The target is a thioredoxin from Catellatospora, one of a family of small proteins known for thiol-disulfide exchange. The site is a hydrophobic patch formed by helices and strands, bordered by loops rich in acidic residues.

Target sequence: MGTVEFTTDNFVEQTSGEGITFIDFWAEWCGPCKRFAPVYERAAESHPDITFGKVDTEAQQELAAMFNIQSIPTIMAIRDDVVVYSEPGAMPDAAFTDLIKKVREIDPERLKAAKTEHEDHAH

Starting design, a 75-residue minibinder: MKVYIKMLYMNGNILLLILIEKDGETFIFGESEFDEEIRERIREVKNRVRSMSSYSDRKEELRKLRDFIEEKLSR

Predicted complex (target, then binder):
């Protein structure tokens, strides 16, 4: 189905439920973002069971701020309400394909642990 | 006015995105932007959902939180 533009109006709806969602935080002035865009678009065509969203950080400044986005592009992966990847930097097709595979293969016990652990006294 | 809550687990913490729809626009708020009564309720809900293994139980807690915030902001 291709990529989906995320806004504050559709973010909750688009990320609700089970499954995998990727988010590409980008801006028009960002050269590396533009180089990554075709990689991201091809992945979206190859993985119709995954939601590939894009957040225009200029148009959606509040949404970007909630995730503390400090550089672009930033690629984020959410699986079953767990943010399992959040890193700045564009990547080539092979690296993004490998990332998608890794997100699909995450051990369910690690996802469960992420939901039940709390680190406010980590020390 | 309608309130929506998205909960995400990130870096060992719970991130709550609280969305408020008003006059056809939707705004996102972090928990620190609310008064003390709402912030305390948010903390209580976060603590409870961490001990819950059931998705439906967690969803019910978030619904109650949404209703509470909606009431406090709408009067």
């Amino acid at each position: 189905m291709g990529t989906v533009e995320f806004t504050t109006d559709n973010f909750v709806e688009q990320t609700s439920g089970e499954g995998i969602t990727f988010i590409d935080f980008w801006a028009e002035w960002c050269g590396p973002c533009k180089r990554f865009a075709p990689v991201y678009e091809r992945a979206a065509e190859s993985h119709p069971d995954i939601t590939f969203g894009k957040v225009d950080t200029e148009a959606q400044q509040e949404l970007a701020a909630m995730f503390n986005i400090q550089s672009i592009p930033t690629i984020m992966a959410i699986r079953d309400d767990v943010v399992v990847y959040s890193e700045p930097g564009a990547m080539p097709d092979a690296a993004f394909t490998d990332l998608i595979k890794k997100v699909r293969e995450i051990d369910p016990e690690r996802l469960k642990a992420a939901k039940t652990e709390h680190e406010d006294h980590a020390h | 006015m309608k309130v929506y809550i998205k909960m995400l687990y990130m870096n060992g913490n719970i991130l709550l995105l609280i969305l408020i729809e008003k006059d056809g626009e939707t705004f996102i708020f972090g928990e620190s932007e609310f008064d003390e009564e709402i912030r305390e309720r948010i903390r209580e809900v976060k603590n409870r959902v961490r001990s819950m293994s059931s998705y439906s139980d967690r969803k019910e807690e978030l619904r109650k939180l949404r209703d509470f915030i909606e009431e406090k902001l709408s009067r």

In the starting model, the binder's first strand pairs with the target backbone at D81 and V83, and its sheet covers target F11, V12, L63, M66, F67 and I78. All structures and outcomes here come from computation, and none from laboratory measurement. Each mutant carries one mutation in the binder and is compared with the incumbent, the best design so far, from which it is made.

## Mutant 1: I28L

Problem: What does I28L do in the binder's third strand?

Solution: The mutant comes out level in the prediction, so the incumbent stays. I28 rests against target T8, L63 and M66, while leucine keeps T8 and M66 and trades L63 for E62. The two equally sized hydrophobic side chains seem to serve similarly.

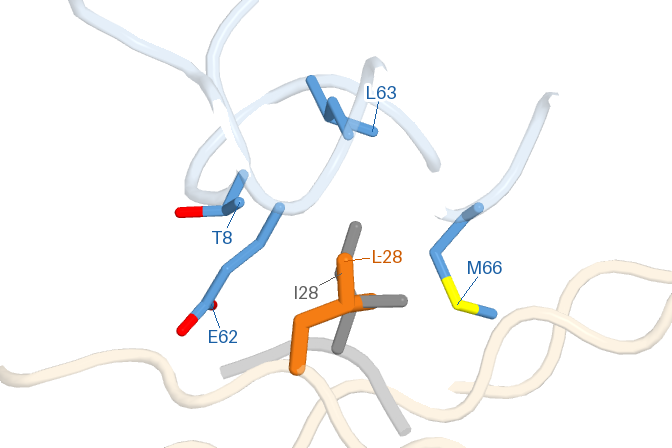
I28L is shown with target T8, E62, L63 and M66, the old side chain in gray, the new in orange and target residues in blue. Each close-up shows one of several predicted models, with close polar atoms joined by dashes; the text follows the consensus of the predictions, so the two can differ.

## Mutant 2: Y9Q

Problem: How does Y9Q, in the first strand, fare?

Solution: It comes out behind in the prediction. Y9 forms backbone hydrogen bonds with target D81 and V83 and lies against D81, V82 and K115. The glutamine mutant cannot be placed reliably, so its contacts are unknown, but the lost ring may help seat this strand.

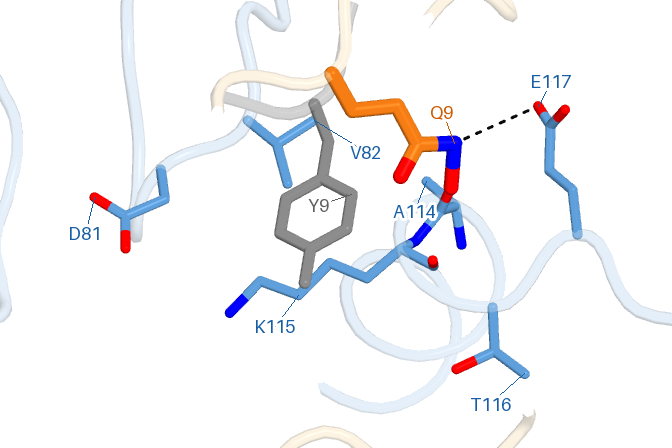
Y9Q is shown with target D81, V82 and A114 through E117.

## Mutant 3: T26Y

Problem: What happens when T26Y puts a ring on the third strand?

Solution: The prediction is about even, and threonine stays. T26 touches target T8, bonds to it through the binder backbone, and also hydrogen-bonds to D9. Tyrosine only leans on D9, and binder L8 loses contact with target V83. The contacts do not explain why these losses cost so little.

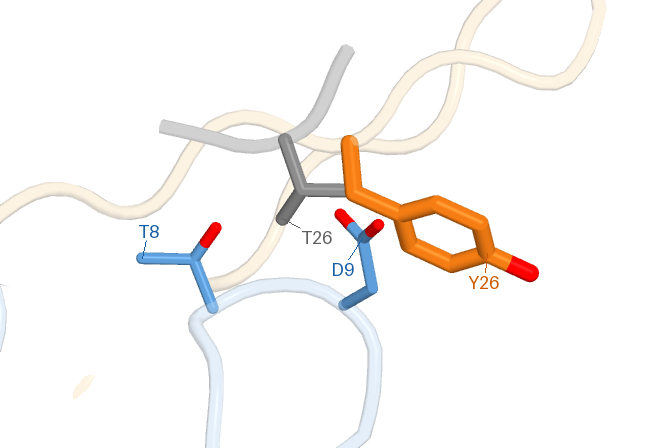
T26Y appears beside target T8 and D9.

## Mutant 4: K6S

Problem: What follows from shortening a first-strand side chain with K6S?

Solution: The prediction puts this mutant behind. K6 touches target T15, hydrogen-bonds to its backbone and forms a salt bridge with D81. With serine, no dependable arrangement of the complex emerges. A short, neutral side chain probably cannot supply those links.

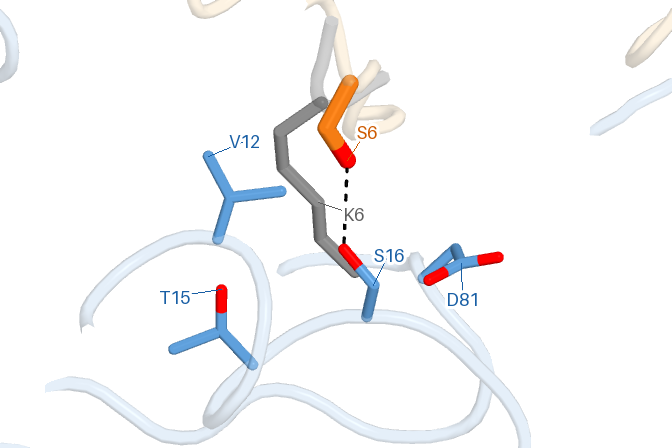
K6S is drawn with target V12, T15, S16 and D81.

## Mutant 5: M7H

Problem: Does M7H, in the first strand, make a difference?

Solution: It comes out level with the incumbent in the prediction and is not kept. Methionine and histidine both merely graze target D81, so the interface changes little.

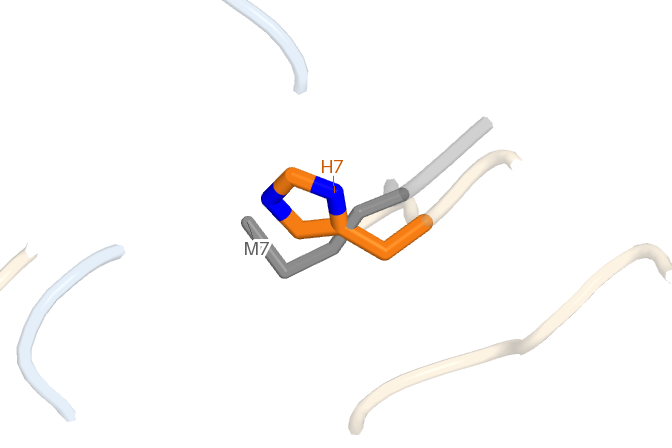
M7H is shown with no target residue near enough to draw.

## Mutant 6: R58Y

Problem: How does R58Y, in the binder's second helix, compare?

Solution: The two designs roughly tie in the prediction, and arginine stays. R58 sits near target K115, another positive charge. Tyrosine removes that pairing and only brushes target D81, which suggests that the repulsion matters little.

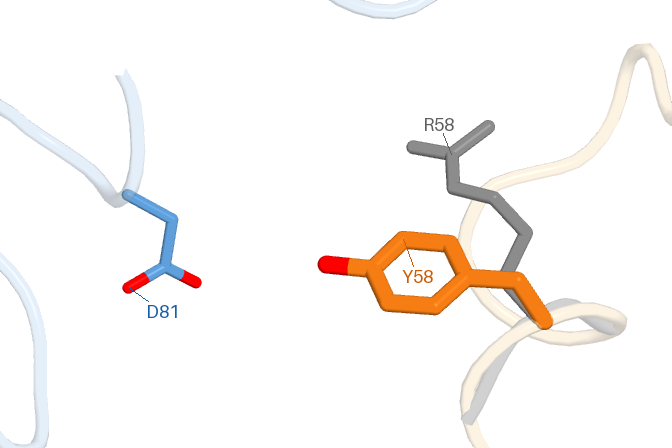
R58Y is shown near target D81, with the old binder laid onto the new pose.

## Mutant 7: R50Q

Problem: What is the effect of R50Q in the first helix?

Solution: This mutant falls behind in the prediction. R50 hydrogen-bonds to the backbone of target E117 and lies against H118. Arginine's reach or charge may help hold the target's tail, though the glutamine complex is too uncertain to show what changes.

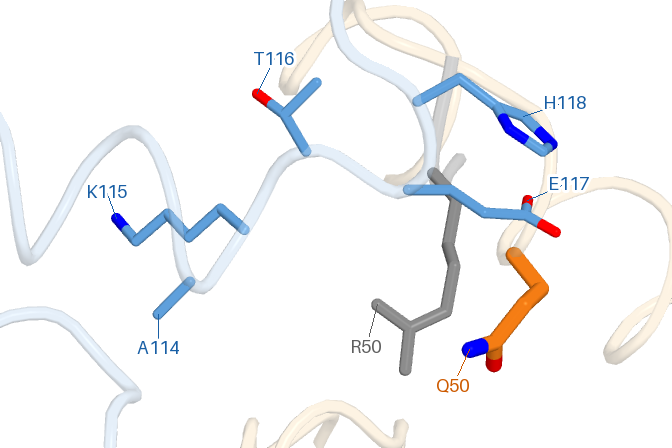
R50Q appears with target residues A114 through H118.

## Mutant 8: L19F

Problem: Where does L19F, in the second strand, leave the design?

Solution: It comes out far ahead in the prediction and becomes the incumbent. L19 reaches only target V12, whereas phenylalanine meets T8, F11, V12 and L63. Binder T26 also gains a backbone hydrogen bond to target D9. The larger ring appears to fill a mostly hydrophobic space that leucine leaves open.

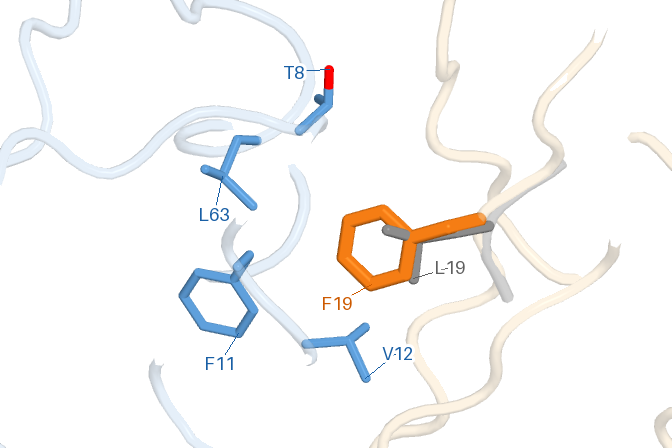
L19F is shown among target T8, F11, V12 and L63.

## Mutant 9: I28L

Problem: With F19 in the binder, what does I28L do?

Solution: The prediction is level again, and isoleucine stays. I28 now contacts target T8, E62, L63 and M66, and leucine retains all but T8. The exact branching of this side chain seems unimportant.

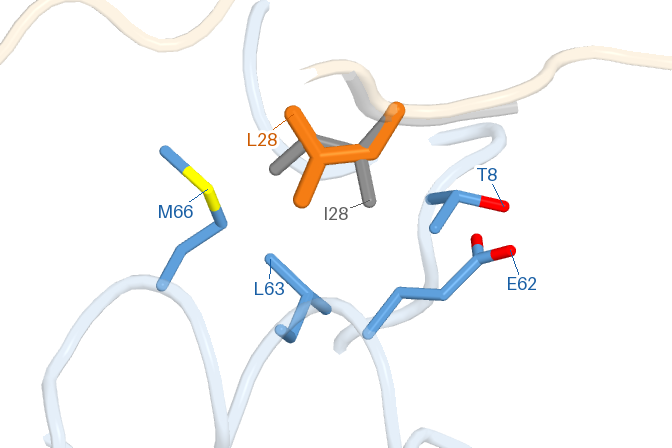
I28L is drawn with target T8, E62, L63 and M66.

## Mutant 10: Y9I

Problem: How does Y9I, which puts a branched aliphatic residue in the first strand, fare?

Solution: It trails the incumbent in the prediction. Isoleucine preserves the backbone bonds to target D81 and V83 and the contacts with V82 and K115, but no longer packs against D81. Binder R50 gains a contact with target H118. Taken with Y9Q, this suggests that a broad ring contributes something beyond strand pairing.

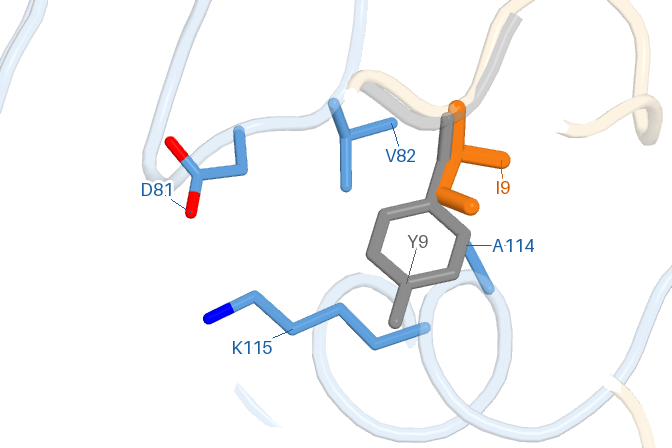
Y9I appears beside target D81, V82, A114 and K115.

## Mutant 11: T26Y

Problem: What does T26Y do in a binder that carries F19?

Solution: This time it comes out far behind in the prediction. T26 now makes backbone hydrogen bonds to target T8 and D9, plus a further bond to D9. Tyrosine touches both residues but bonds to neither. The same mutation is neutral in the starting design, so F19 may seat the binder in a way that depends more on threonine.

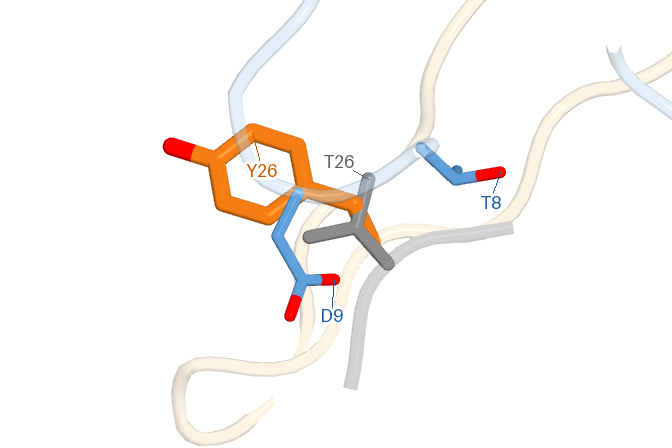
T26Y is shown with target T8 and D9.

## Mutant 12: E25Q

Problem: What comes of removing a third-strand charge with E25Q?

Solution: The predicted standing hardly moves, and the incumbent stays. Both glutamate and glutamine have only glancing contact with target D9, probably too little for the charge to matter.

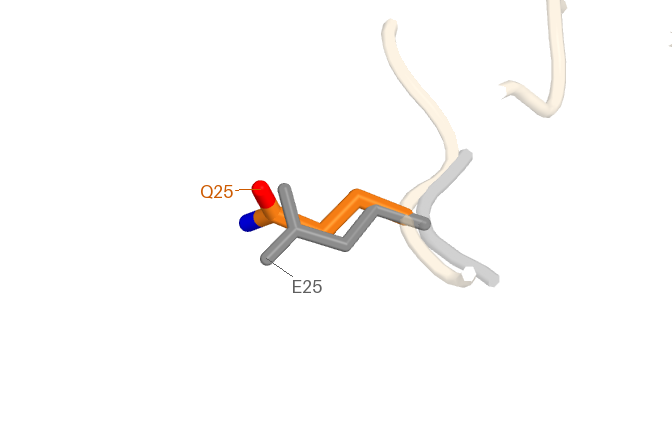
E25Q is shown without target residues, as none is close enough.

## Mutant 13: L17Y

Problem: How does the second strand respond to L17Y?

Solution: The mutant lands behind in the prediction. L17 nestles against target F11, M66 and F67. Tyrosine keeps only M66 and hydrogen-bonds to its backbone, while binder L15 also loses target F67. New links from binder F19 to target M66 and from binder I28 to target E62 apparently cannot replace the packing on the target's aromatic rings.

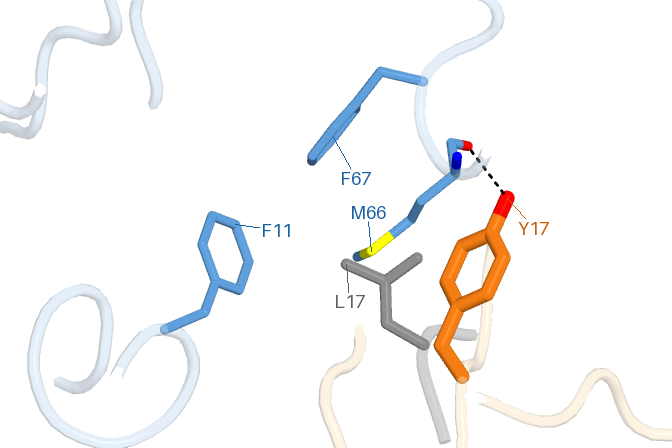
L17Y is drawn with target F11, M66 and F67.

## Mutant 14: F19Q

Problem: What happens when F19Q makes this second-strand position polar?

Solution: In the prediction, it comes out behind. F19 contacts target T8, F11, V12 and L63, but glutamine reaches only V12. Binder T26 also loses its packing against target T8 and its backbone bonds to T8 and D9. This supports the idea that the ring both fills space and steadies the neighboring strand.

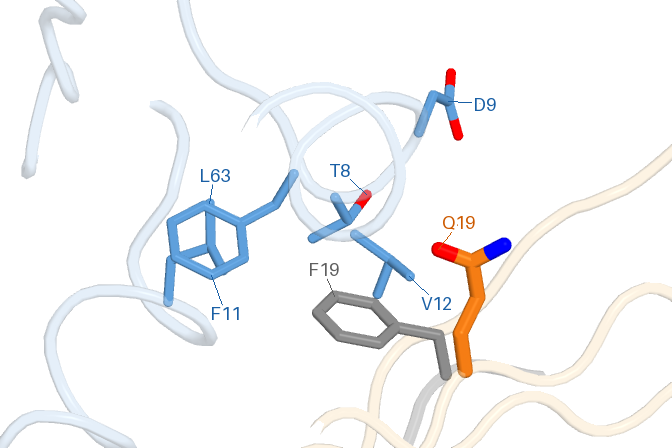
F19Q appears among target T8, D9, F11, V12 and L63.

## Mutant 15: K6E

Problem: What does the charge reversal K6E do in the first strand?

Solution: It puts the design behind in the prediction. Glutamate touches target V12 and hydrogen-bonds to T15, but lysine's salt bridge with D81 gives way to two negative charges close together. Since serine also falls behind, a long, positive side chain seems to suit this spot.

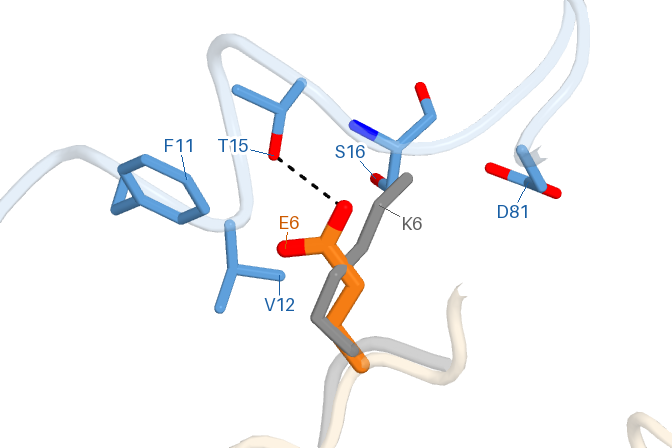
K6E is shown with target F11, V12, T15, S16 and D81.

## Mutant 16: Y55K

Problem: How does Y55K, in the second helix, compare?

Solution: It comes out ahead in the prediction, and the new incumbent carries both F19 and K55. Y55 scarcely reaches target D81, whereas lysine forms a salt bridge with E18. The gain probably comes from giving a nearly idle position a charge that complements the site's acidic rim.

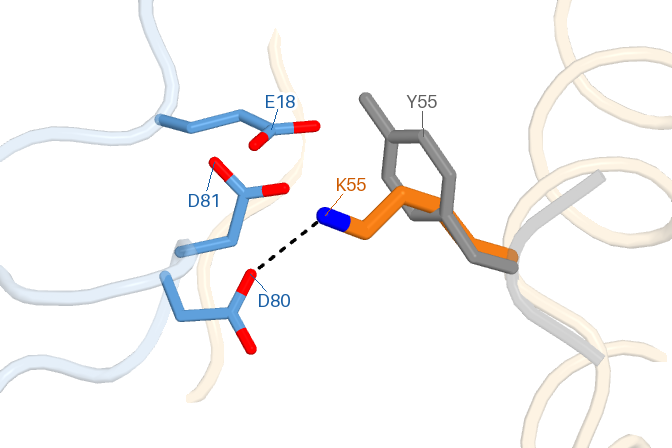
Y55K is drawn with target E18, D80 and D81.

## Mutant 17: L17M

Problem: What is the effect of L17M in the second strand?

Solution: Mutant and incumbent run about even in the prediction, so leucine stays. Methionine keeps the contacts with target F11, M66 and F67, although binder F19 loses target L63. Unlike tyrosine, a flexible nonpolar chain of about leucine's size seems to fit.

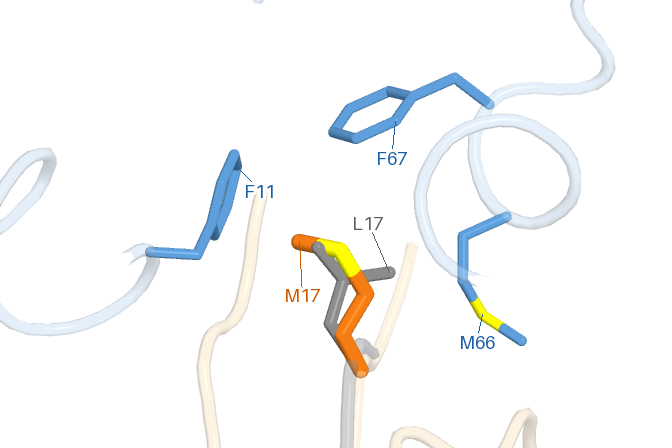
L17M appears beside target F11, M66 and F67.

## Mutant 18: M7Y

Problem: Does M7Y, in the first strand, make a difference?

Solution: The prediction places it far behind. Tyrosine, like methionine, only skims target D81, and binder R50 gains a contact with target H118. These contacts do not account for the large drop, especially as histidine is tolerated here in the starting design.

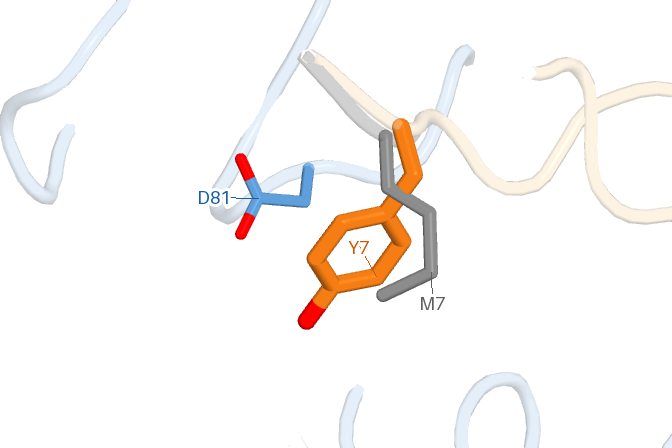
M7Y is shown near target D81.

## Mutant 19: Y9W

Problem: What follows from enlarging the first-strand ring with Y9W?

Solution: It comes out level in the prediction, and tyrosine stays. Tryptophan keeps the backbone bonds to target D81 and V83 and the packing against D81, V82 and K115. With glutamine and isoleucine both behind, an aromatic ring appears to be the useful feature.

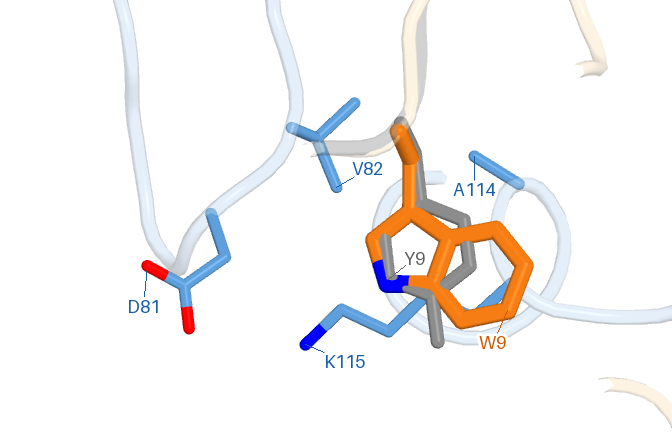
Y9W is drawn with target D81, V82, A114 and K115.

## The best design

The last incumbent carries L19F and Y55K. It comes out far ahead of the starting design in the prediction, and its interface is modelled with confidence.

Final sequence: MKVYIKMLYMNGNILLLIFIEKDGETFIFGESEFDEEIRERIREVKNRVRSMSSKSDRKEELRKLRDFIEEKLSR

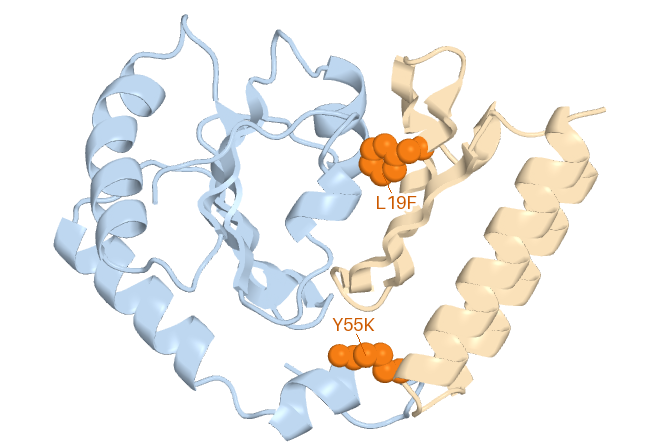
The whole final complex is shown with the target in pale blue, the binder in pale orange and the side chains that differ from the start as orange spheres.

## What this target wants

The predictions favor a binder sheet with a nonpolar face over the target's hydrophobic patch. Phenylalanine at binder position 19 gives the largest gain, reaching target T8, F11, V12 and L63. Binder position 17 suits leucine or methionine, and position 28 isoleucine or leucine. Binder L8, M10 and L15 complete this face, though no mutant tests them.

Around that center, the predictions favor an aromatic residue at binder position 9, where the backbone pairs with target D81 and V83, and threonine at binder position 26, bonded to target T8 and D9. The acidic rim suits long, positive side chains: binder K6 by target D81, binder K55 by target E18, and binder R50 by target E117, although its hydrogen bond in the final model runs between backbones.

The predictions argue against glutamine at binder position 19, tyrosine at 17, losing the ring at 9, and giving up the positive charge at 6 or 50. In designs carrying F19, they strongly disfavor tyrosine at binder positions 26 and 7, even though position 7 hardly meets the target.